Interviewer: The binder covers a patch of a bacterial serine hydrolase family protein where strands, helices and loops meet, mixing acidic and basic side chains with hydrophobic ones. The binder is an antibody Fv, and numbering runs sequentially along each chain.

The target is: MYLTRRIFLIHGWGGSPKNDWFPWAKEELSKSGFDVIVPEMPETNHPKIGLWTNKLKMVVGKPKRDDIFVGHSVGCQAILRYLETISDNVDKVVLIAPWWYLTLDKNEEQSDADPWLKADVDFDKVKSKANKFIAVFSDDDLYVPLQENGEFFKEKINPEILVENKMGHFTESDGVNKIPFLTKLVKQSFN

The starting design is: VH: EVQLVQSGAEVKKPGESLRISCKGSGYTSTKYVIEWVRQMPGKGLEWMGDIKLINDYITYSPSFQGHVTISADKSISTAYLQWSSLKASDTAMYYCARNDPGSPDGAEYWGQGTLVTVSS VL: DIVMTQTPLSLPVTPGEPASISCKSSQSRDNIPVWHNDVTWYLQKPGQSPQLLIYWTDDRFSGVPDRFSGSGSGTDFTLKISRVEAEDVGVYYCQNSQGRPLTFGQGTKLEIK

A model of the two together, with the target as the first chain:
Amino acid sequence: MYLTRRIFLIHGWGGSPKNDWFPWAKEELSKSGFDVIVPEMPETNHPKIGLWTNKLKMVVGKPKRDDIFVGHSVGCQAILRYLETISDNVDKVVLIAPWWYLTLDKNEEQSDADPWLKADVDFDKVKSKANKFIAVFSDDDLYVPLQENGEFFKEKINPEILVENKMGHFTESDGVNKIPFLTKLVKQSFN
Amino acid sequence: EVQLVQSGAEVKKPGESLRISCKGSGYTSTKYVIEWVRQMPGKGLEWMGDIKLINDYITYSPSFQGHVTISADKSISTAYLQWSSLKASDTAMYYCARNDPGSPDGAEYWGQGTLVTVSS
Amino acid sequence: DIVMTQTPLSLPVTPGEPASISCKSSQSRDNIPVWHNDVTWYLQKPGQSPQLLIYWTDDRFSGVPDRFSGSGSGTDFTLKISRVEAEDVGVYYCQNSQGRPLTFGQGTKLEIK
């Protein structure tokens, strides 16, 4: 009763805590008894690795063994890069539309994406920082190629992979304002 | 209330073309998917493919790729299934169904079906 | 392509008794090794369009009685009816909902004996 588990929801490029499925997720997961934190990430239209990882350090404070992280798009990379920097372990990481290969929208700058696409991550270290990784893709995501990214994450962190359909890039412009299976993924016990 | 109303039964000869329709009504958003499902007489359900109305993203079952055409006119909330040359083996009941992203991951709404009979 | 295999194909049941239907999925043939379980169940009553029963493996659709339950993970999925009623007669289908193609199982015809 006393110890409430924390969930950190990290939005993507050009996003906010008020867009897409984040308001729904905050409400539904809070009803399930979690302390849900949805930080507003800095400079969302020109995301920078250092700013985003530092924001996560500040918001998380001391990581707890039962902490849960849920990322969307570039928010997934922010979580992975944050995990590289910590010494403590967390419980679960859910990556919604994660990428290391990305097709840019016409209004997105390659110069903003390049650091995220090119800067190295010690994935062995990242993999050691959580008990469970889950990656969720949709087979109609026009920005995150399923085959290339699925193979990449399988090799690097070997997450449980869920492939959905019709969700696009998991945004409100794709018709996604809820992800009901997210509550299942968050609550699921692992040994 | 969301409804899917399909065009009426068709009796055709082999080699003829045909387009059947599935019109949606109720609260209308173009951010949904229309699926087509075949049921041959006395047989089970077969997923044929779907179309995402917002961007006309079409996916076919491998079994139906090249054999039918899925399309839509979102200005009238209507999806289409089309054959350029019918075969007797196309005799079946054809259902449309609606899937909304962020809703149940199954088809919540189904049309009444369109019976297509192809015989000489 | 993902194949969904249902057993049994015919299921005669005495009213009031439980029923169980198995659905087994094939693995994907690409380089992505693990599928999380996302299976949908439908009932098609005689002369009707299919109706949604269970989505995401174990979530009951609105209005579906709680005697229906889904379970499973990986490749093995089950639909259970704790106490069969006369209105449950029809053909039950599982469907892959994890990614296209959204293949149906062959169907299980439930009958009252």

Designer: All structures and binding outcomes here are model predictions rather than measurements. Each round is compared with the parent, the best design so far. Binder residues carry a VH or VL label, and unlabelled residues are the target's.

Interviewer: The first round pairs VH Asp105→Glu with VL Ile32→Gly. The aspartate sits near the like-charged Glu164, and the isoleucine rests against Leu146, Gln147, Gly150 and Ile161. What happens?

Designer: The variant comes out far behind in the prediction, with no reliable pose. Glycine probably leaves a hydrophobic patch uncovered, while glutamate keeps the negative charge. Either could contribute.

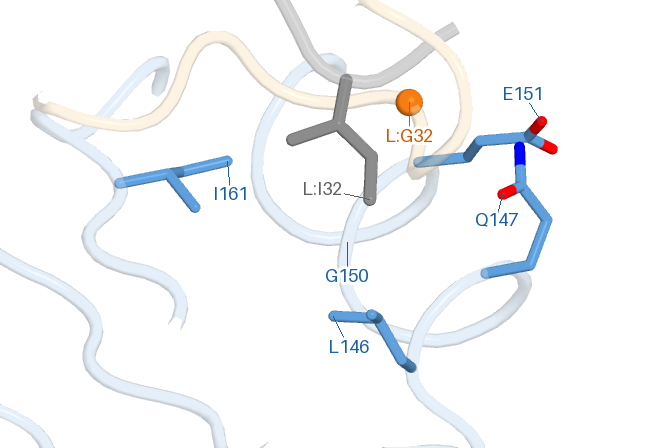
VL Ile32→Gly, overlaid on the parent's pose near Leu146, Gln147 and Ile161, with the old side chain gray, the new one orange and target residues blue. Dashes in these pictures mark polar contacts in a single prediction; only those that persist from model to model count as bonds in the text.

Interviewer: What about VH Asp105→Ser with VL Arg100→Ile? That CDR-L3 arginine lies against Asp139, forming a salt bridge and a backbone hydrogen bond.

Designer: By the model, this is much less likely to bind, and its placement is uncertain. Serine removes the charge near Glu164, but isoleucine cannot pair with Asp139, which may matter more.

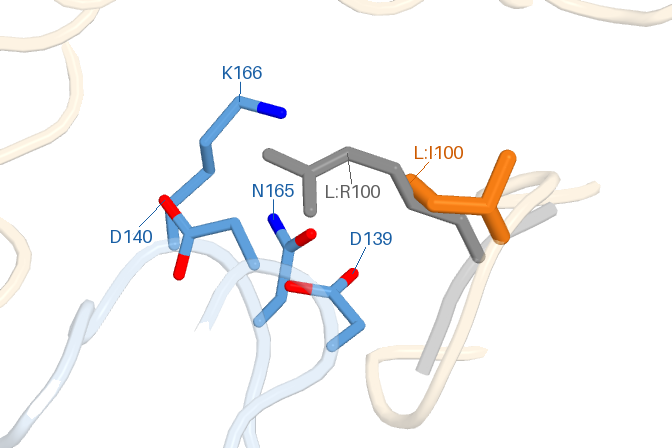
VL Arg100→Ile near the target's Asp139, Asp140 and Asn165.

Interviewer: Next come VH Tyr57→Arg and VH Gly102→Pro. The tyrosine covers Asp140 and Leu142, while the glycine only grazes Met167, Lys178 and Pro180.

Designer: That comes out behind in the prediction. Proline settles against Met167 and Lys178, but arginine scarcely reaches the tyrosine's partners. VH Lys31 loses its hydrogen bond to Glu172, and VH Lys52 its salt bridge to Asp174. Losing the aromatic ring or stiffening CDR-H3 could be responsible.

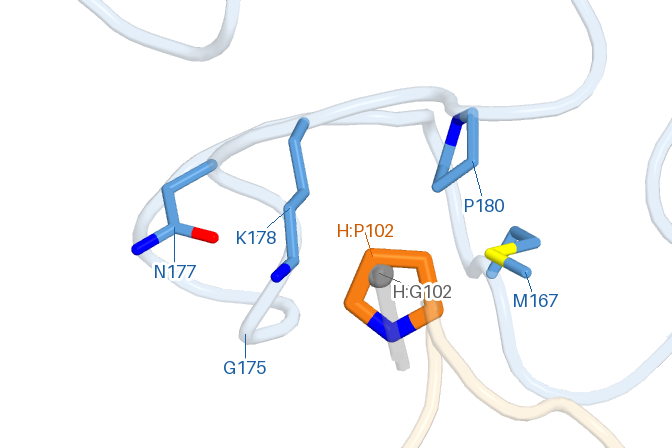
VH Gly102→Pro beside the target's Met167, Lys178 and Pro180.

Interviewer: And VL Asn31→Lys with VL Arg100→Leu? The asparagine hydrogen-bonds to Glu151 and, through its backbone, Lys154. The arginine pairs with Asp139.

Designer: The prediction puts it far behind, with no dependable pose. The Asp139 salt bridge is again impossible, although placing lysine near Lys154 could also hurt.

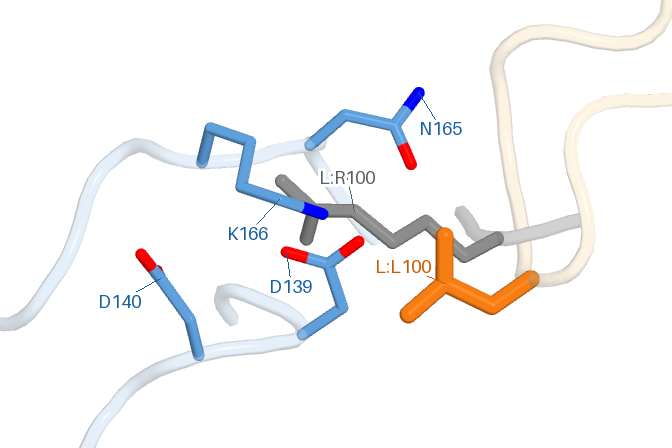
VL Arg100→Leu near the target's Asp139, Asn165 and Lys166.

Interviewer: Now take VH Gly102→Asn and VL Asp38→Asn. The glycine hardly touches the target, and the aspartate lies close to Glu164.

Designer: This one comes out ahead in the prediction and becomes the parent. VH Asn102 hydrogen-bonds to the backbone of Gly175, Asn177 and Lys178 and lies against Val176. VL Asn38 only brushes Glu164. The backbones of VH Asp100 and VH Ser103 now bond to Lys166, though VH Lys31 lets go of Glu172 and VH Val33 of Lys166. One amide plausibly satisfies exposed backbone while the other relieves repulsion, but their shares are unknown.

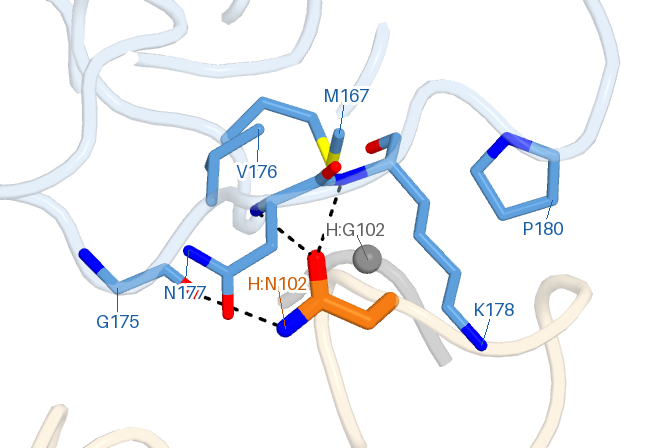
VH Gly102→Asn beside the target's Gly175, Val176, Asn177 and Lys178.

Interviewer: How does that parent take VH Asp105→Asn with VL Arg100→Leu? Here the aspartate, still near Glu164, makes a salt bridge with Lys166. The arginine holds both Asp139 and the Asn165 backbone.

Designer: It is far less likely to bind, by the model, and no convincing pose emerges. Both swaps remove a charge that forms a salt bridge, perhaps outweighing any relief near Glu164.

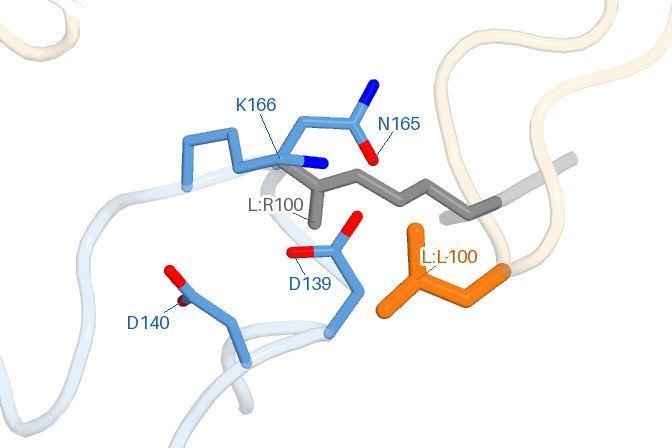
VL Arg100→Leu near the target's Asp139, Asp140 and Asn165.

Interviewer: Suppose VL Arg100→Leu, at that same Asp139 and Asn165 contact, comes with VH Pro101→Ile. The proline rests on Lys166.

Designer: The pair lands far behind in the prediction. Leucine touches Asp139 without the polar bonds, and isoleucine only skims its surroundings. Lys166 trades the VH Asp100 and VH Ser103 backbones for VH Asp50 and VH Thr59. The arginine's loss is the recurring suspect.

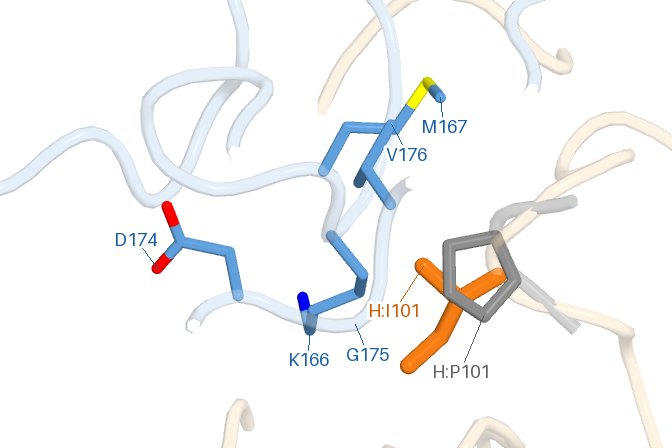
VH Pro101→Ile near the target's Lys166, Gly175 and Val176.

Interviewer: In CDR-L1, what of VL Arg29→Ser and VL Asp30→Asn? The arginine brushes Asp139, Leu146 and Val163, and the aspartate's backbone bonds to Gln147.

Designer: They come out about level in the prediction, so the parent stays. Neither new residue keeps a steady contact. VL Trp35 exchanges its backbone bond to Ile161 for packing there, and VL Gln98 meets Val163. The swapped side chains seem peripheral.

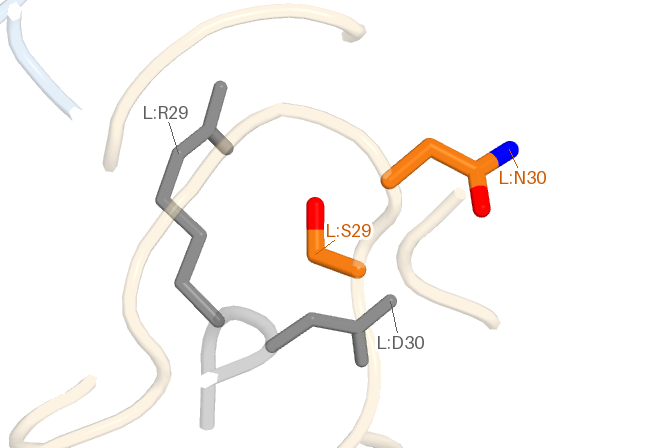
VL Asp30→Asn and VL Arg29→Ser, with the old binder overlaid on the new pose and no target residue near enough to draw.

Interviewer: Then VL Arg29→Ser, at that lightly touching position, joins VL Arg100→Tyr, facing Asp139 and Asn165.

Designer: The model finds binding much less likely and offers no trustworthy pose. Since the serine is tolerated in the previous round, tyrosine is the likelier cause. It can donate a hydrogen bond but has no positive charge.

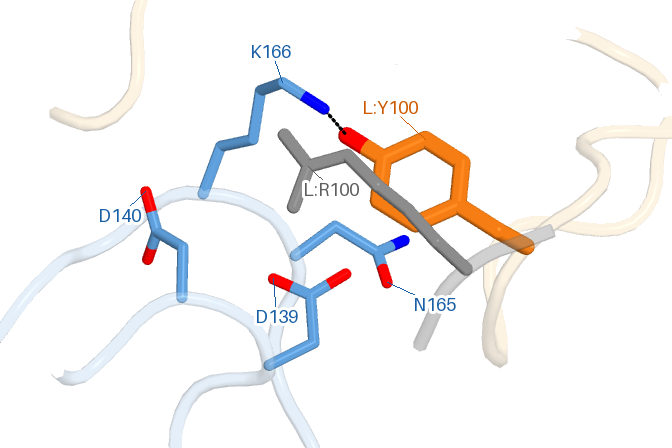
VL Arg100→Tyr near the target's Asp139 and Asn165.

Interviewer: What do VH Ser103→Trp and VH Asp105→Gly do? Both old residues engage Lys166, by a backbone hydrogen bond and a salt bridge respectively.

Designer: They come out far behind in the prediction. Tryptophan leans on Pro180, and glycine has no lasting contact. Lys166 also loses VH Asp100 and VH Pro101, pairing with VH Asp50 instead. Added bulk or flexibility may disturb the way CDR-H3 cups this lysine.

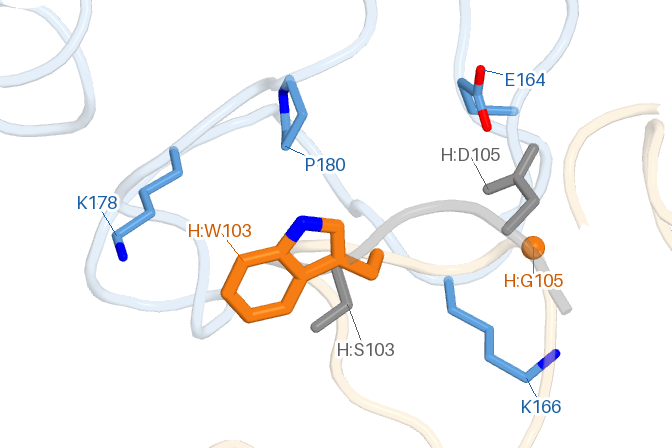
VH Ser103→Trp and VH Asp105→Gly near the target's Glu164, Lys166 and Pro180.

Interviewer: Consider VH Lys52→Leu with VH Asp100→Trp. The lysine pairs with Asp140 and bonds to the Lys166 backbone, while the aspartate's backbone bonds to Lys166.

Designer: Binding is far less likely, by the model, and the pose is unresolved. Leucine cannot complement Asp140, and tryptophan may crowd the loop. The two effects cannot be separated.

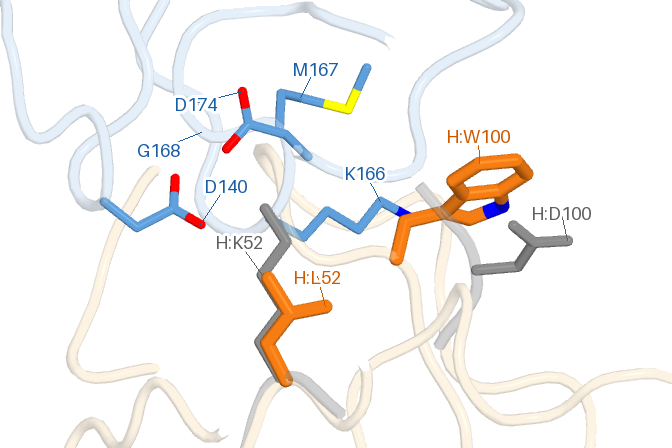
VH Lys52→Leu and VH Asp100→Trp, overlaid on the parent's pose near the target's Asp140, Lys166 and Asp174.

Interviewer: How about VH Pro101→Ile with VL Trp35→Thr? The proline sits on Lys166. The tryptophan lies against Glu160 and Phe190 and pairs backbone to backbone with Ile161.

Designer: This variant is more likely to bind, by the model, and takes over as parent. Isoleucine rests on Gly175 and Val176. Threonine keeps the backbone pairing and bonds its side chain to the Ile161 backbone. VL His36 gains a hydrogen bond to Glu160, and VH Lys31 one to Asn177, although VH Asp105 loses its salt bridge. A small polar residue may suit this strand edge, but neither swap is isolated. The isoleucine's presence here also points toward VL Arg100→Leu as the trouble in their shared round.

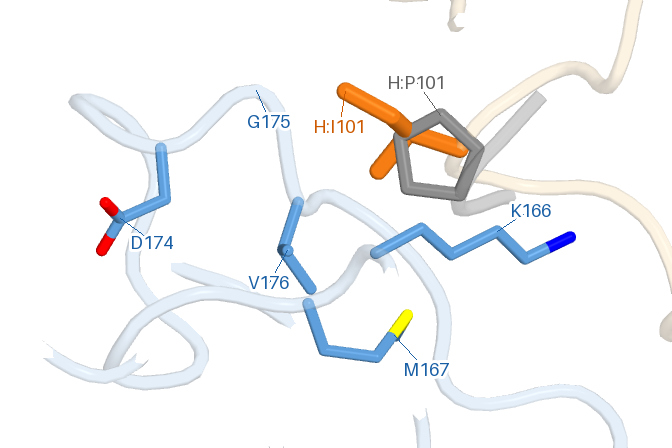
VH Pro101→Ile beside the target's Lys166, Gly175 and Val176.

Interviewer: Next are VH Leu53→Val, which has no steady contact to begin with, and VL Ile32→Phe, where the isoleucine now rests on Leu146.

Designer: The prediction is essentially unchanged, and the parent stands. Valine stays out of contact, while phenylalanine spreads across Leu146, Gln147, Gly150, Ile161 and Val163. The patch apparently accepts a larger hydrophobe, though the contacts don't explain why this brings no gain.

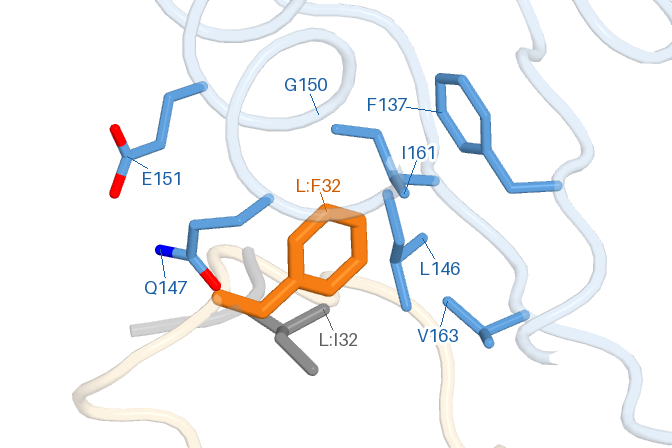
VL Ile32→Phe near the target's Leu146, Gln147, Ile161 and Val163.

Interviewer: And VL Asp30→Glu with VL His36→Thr? The aspartate has no stable partner. The histidine bonds to Glu160, touches Leu162 and pairs with the Ile161 backbone.

Designer: It is about as likely to bind, by the model, so neither swap is kept. Glutamate grazes Gln147. Threonine gives up Glu160 but retains Leu162 and the backbone pairing, suggesting those matter more.

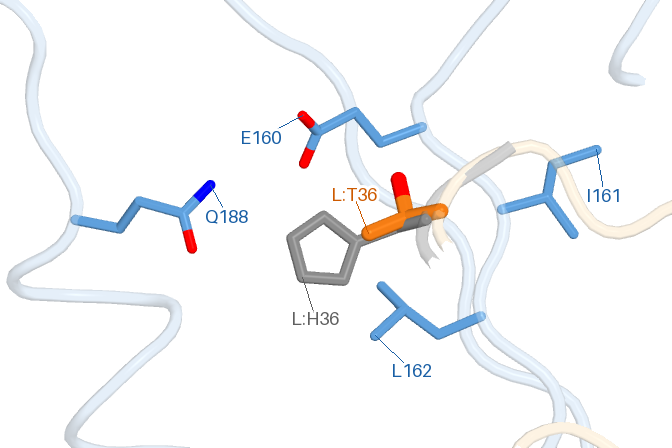
VL His36→Thr beside the target's Glu160, Ile161 and Leu162.

Interviewer: What about VL Asp30→Leu, at that unengaged position, with VL Arg100→Gly, replacing the partner of Asp139 and Asn165?

Designer: It comes out behind in the prediction. Leucine reaches Leu146, while glycine keeps only the backbone bond to Asp139. Lys166 loses its bonds to VH Asn99 and VH Asp100. The missing salt bridge probably costs again. The setback is milder than with other replacements for this arginine, but the parent and accompanying swap differ too.

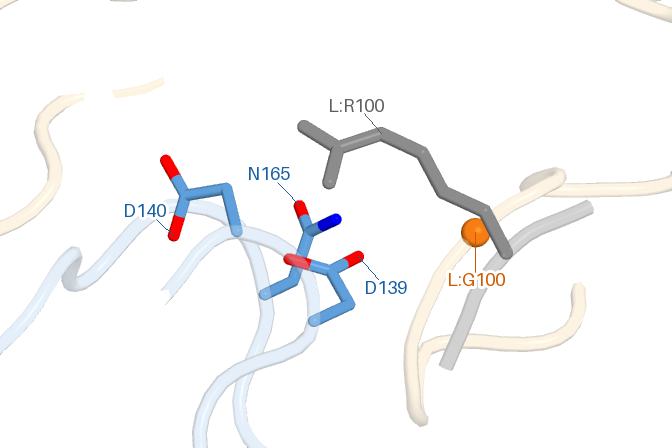
VL Arg100→Gly near the target's Asp139, Asp140 and Asn165.

Interviewer: Which design is best overall?

Designer: The one carrying VH Pro101→Ile, VH Gly102→Asn, VL Trp35→Thr and VL Asp38→Asn. It comes out far ahead of the start in the prediction, with a confidently modelled interface.

Its sequence is: VH: EVQLVQSGAEVKKPGESLRISCKGSGYTSTKYVIEWVRQMPGKGLEWMGDIKLINDYITYSPSFQGHVTISADKSISTAYLQWSSLKASDTAMYYCARNDINSPDGAEYWGQGTLVTVSS VL: DIVMTQTPLSLPVTPGEPASISCKSSQSRDNIPVTHNNVTWYLQKPGQSPQLLIYWTDDRFSGVPDRFSGSGSGTDFTLKISRVEAEDVGVYYCQNSQGRPLTFGQGTKLEIK

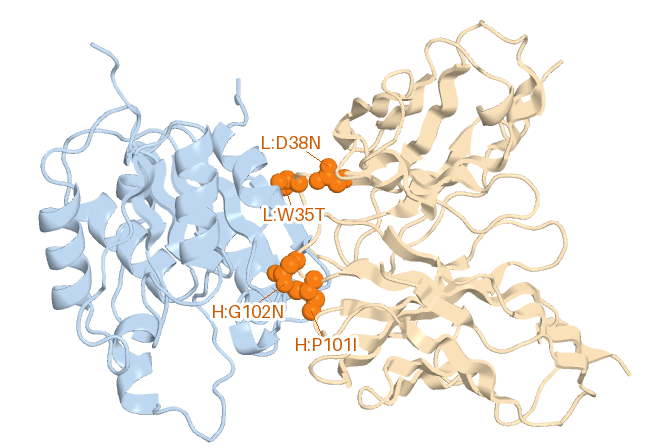
The final complex, with the target pale blue, the binder pale orange and side chains that differ from the start as orange spheres.

Interviewer: So what does this target want from a binder?

Designer: The predictions favor positive side chains facing Asp139 and Asp140, most clearly VL Arg100 and, on thinner evidence, VH Lys52. They favor a CDR-H3 whose backbone cups Lys166, with hydrophobic VH Ile101 on Val176 and an amide at VH 102 bonding to the neighbouring loop backbone. Along the Ile161 to Val163 strand, they favor backbone pairing, small polar VL Thr35, and neutral VL Asn38 near Glu164. The best design also keeps a hydrophobe at VL 32 on Leu146, aromatic VH Tyr57 on Leu142, and VL Asp58 and VL Asp59 paired with Lys184, though those aspartates are untested.

Because swaps come in pairs, single assignments remain inferences. Still, the predictions argue against uncharged replacements for VL Arg100, glycine at VL 32, and tryptophan at VH 100 or VH 103. They also give no support to replacing VH Asp105, despite its like-charged neighbour.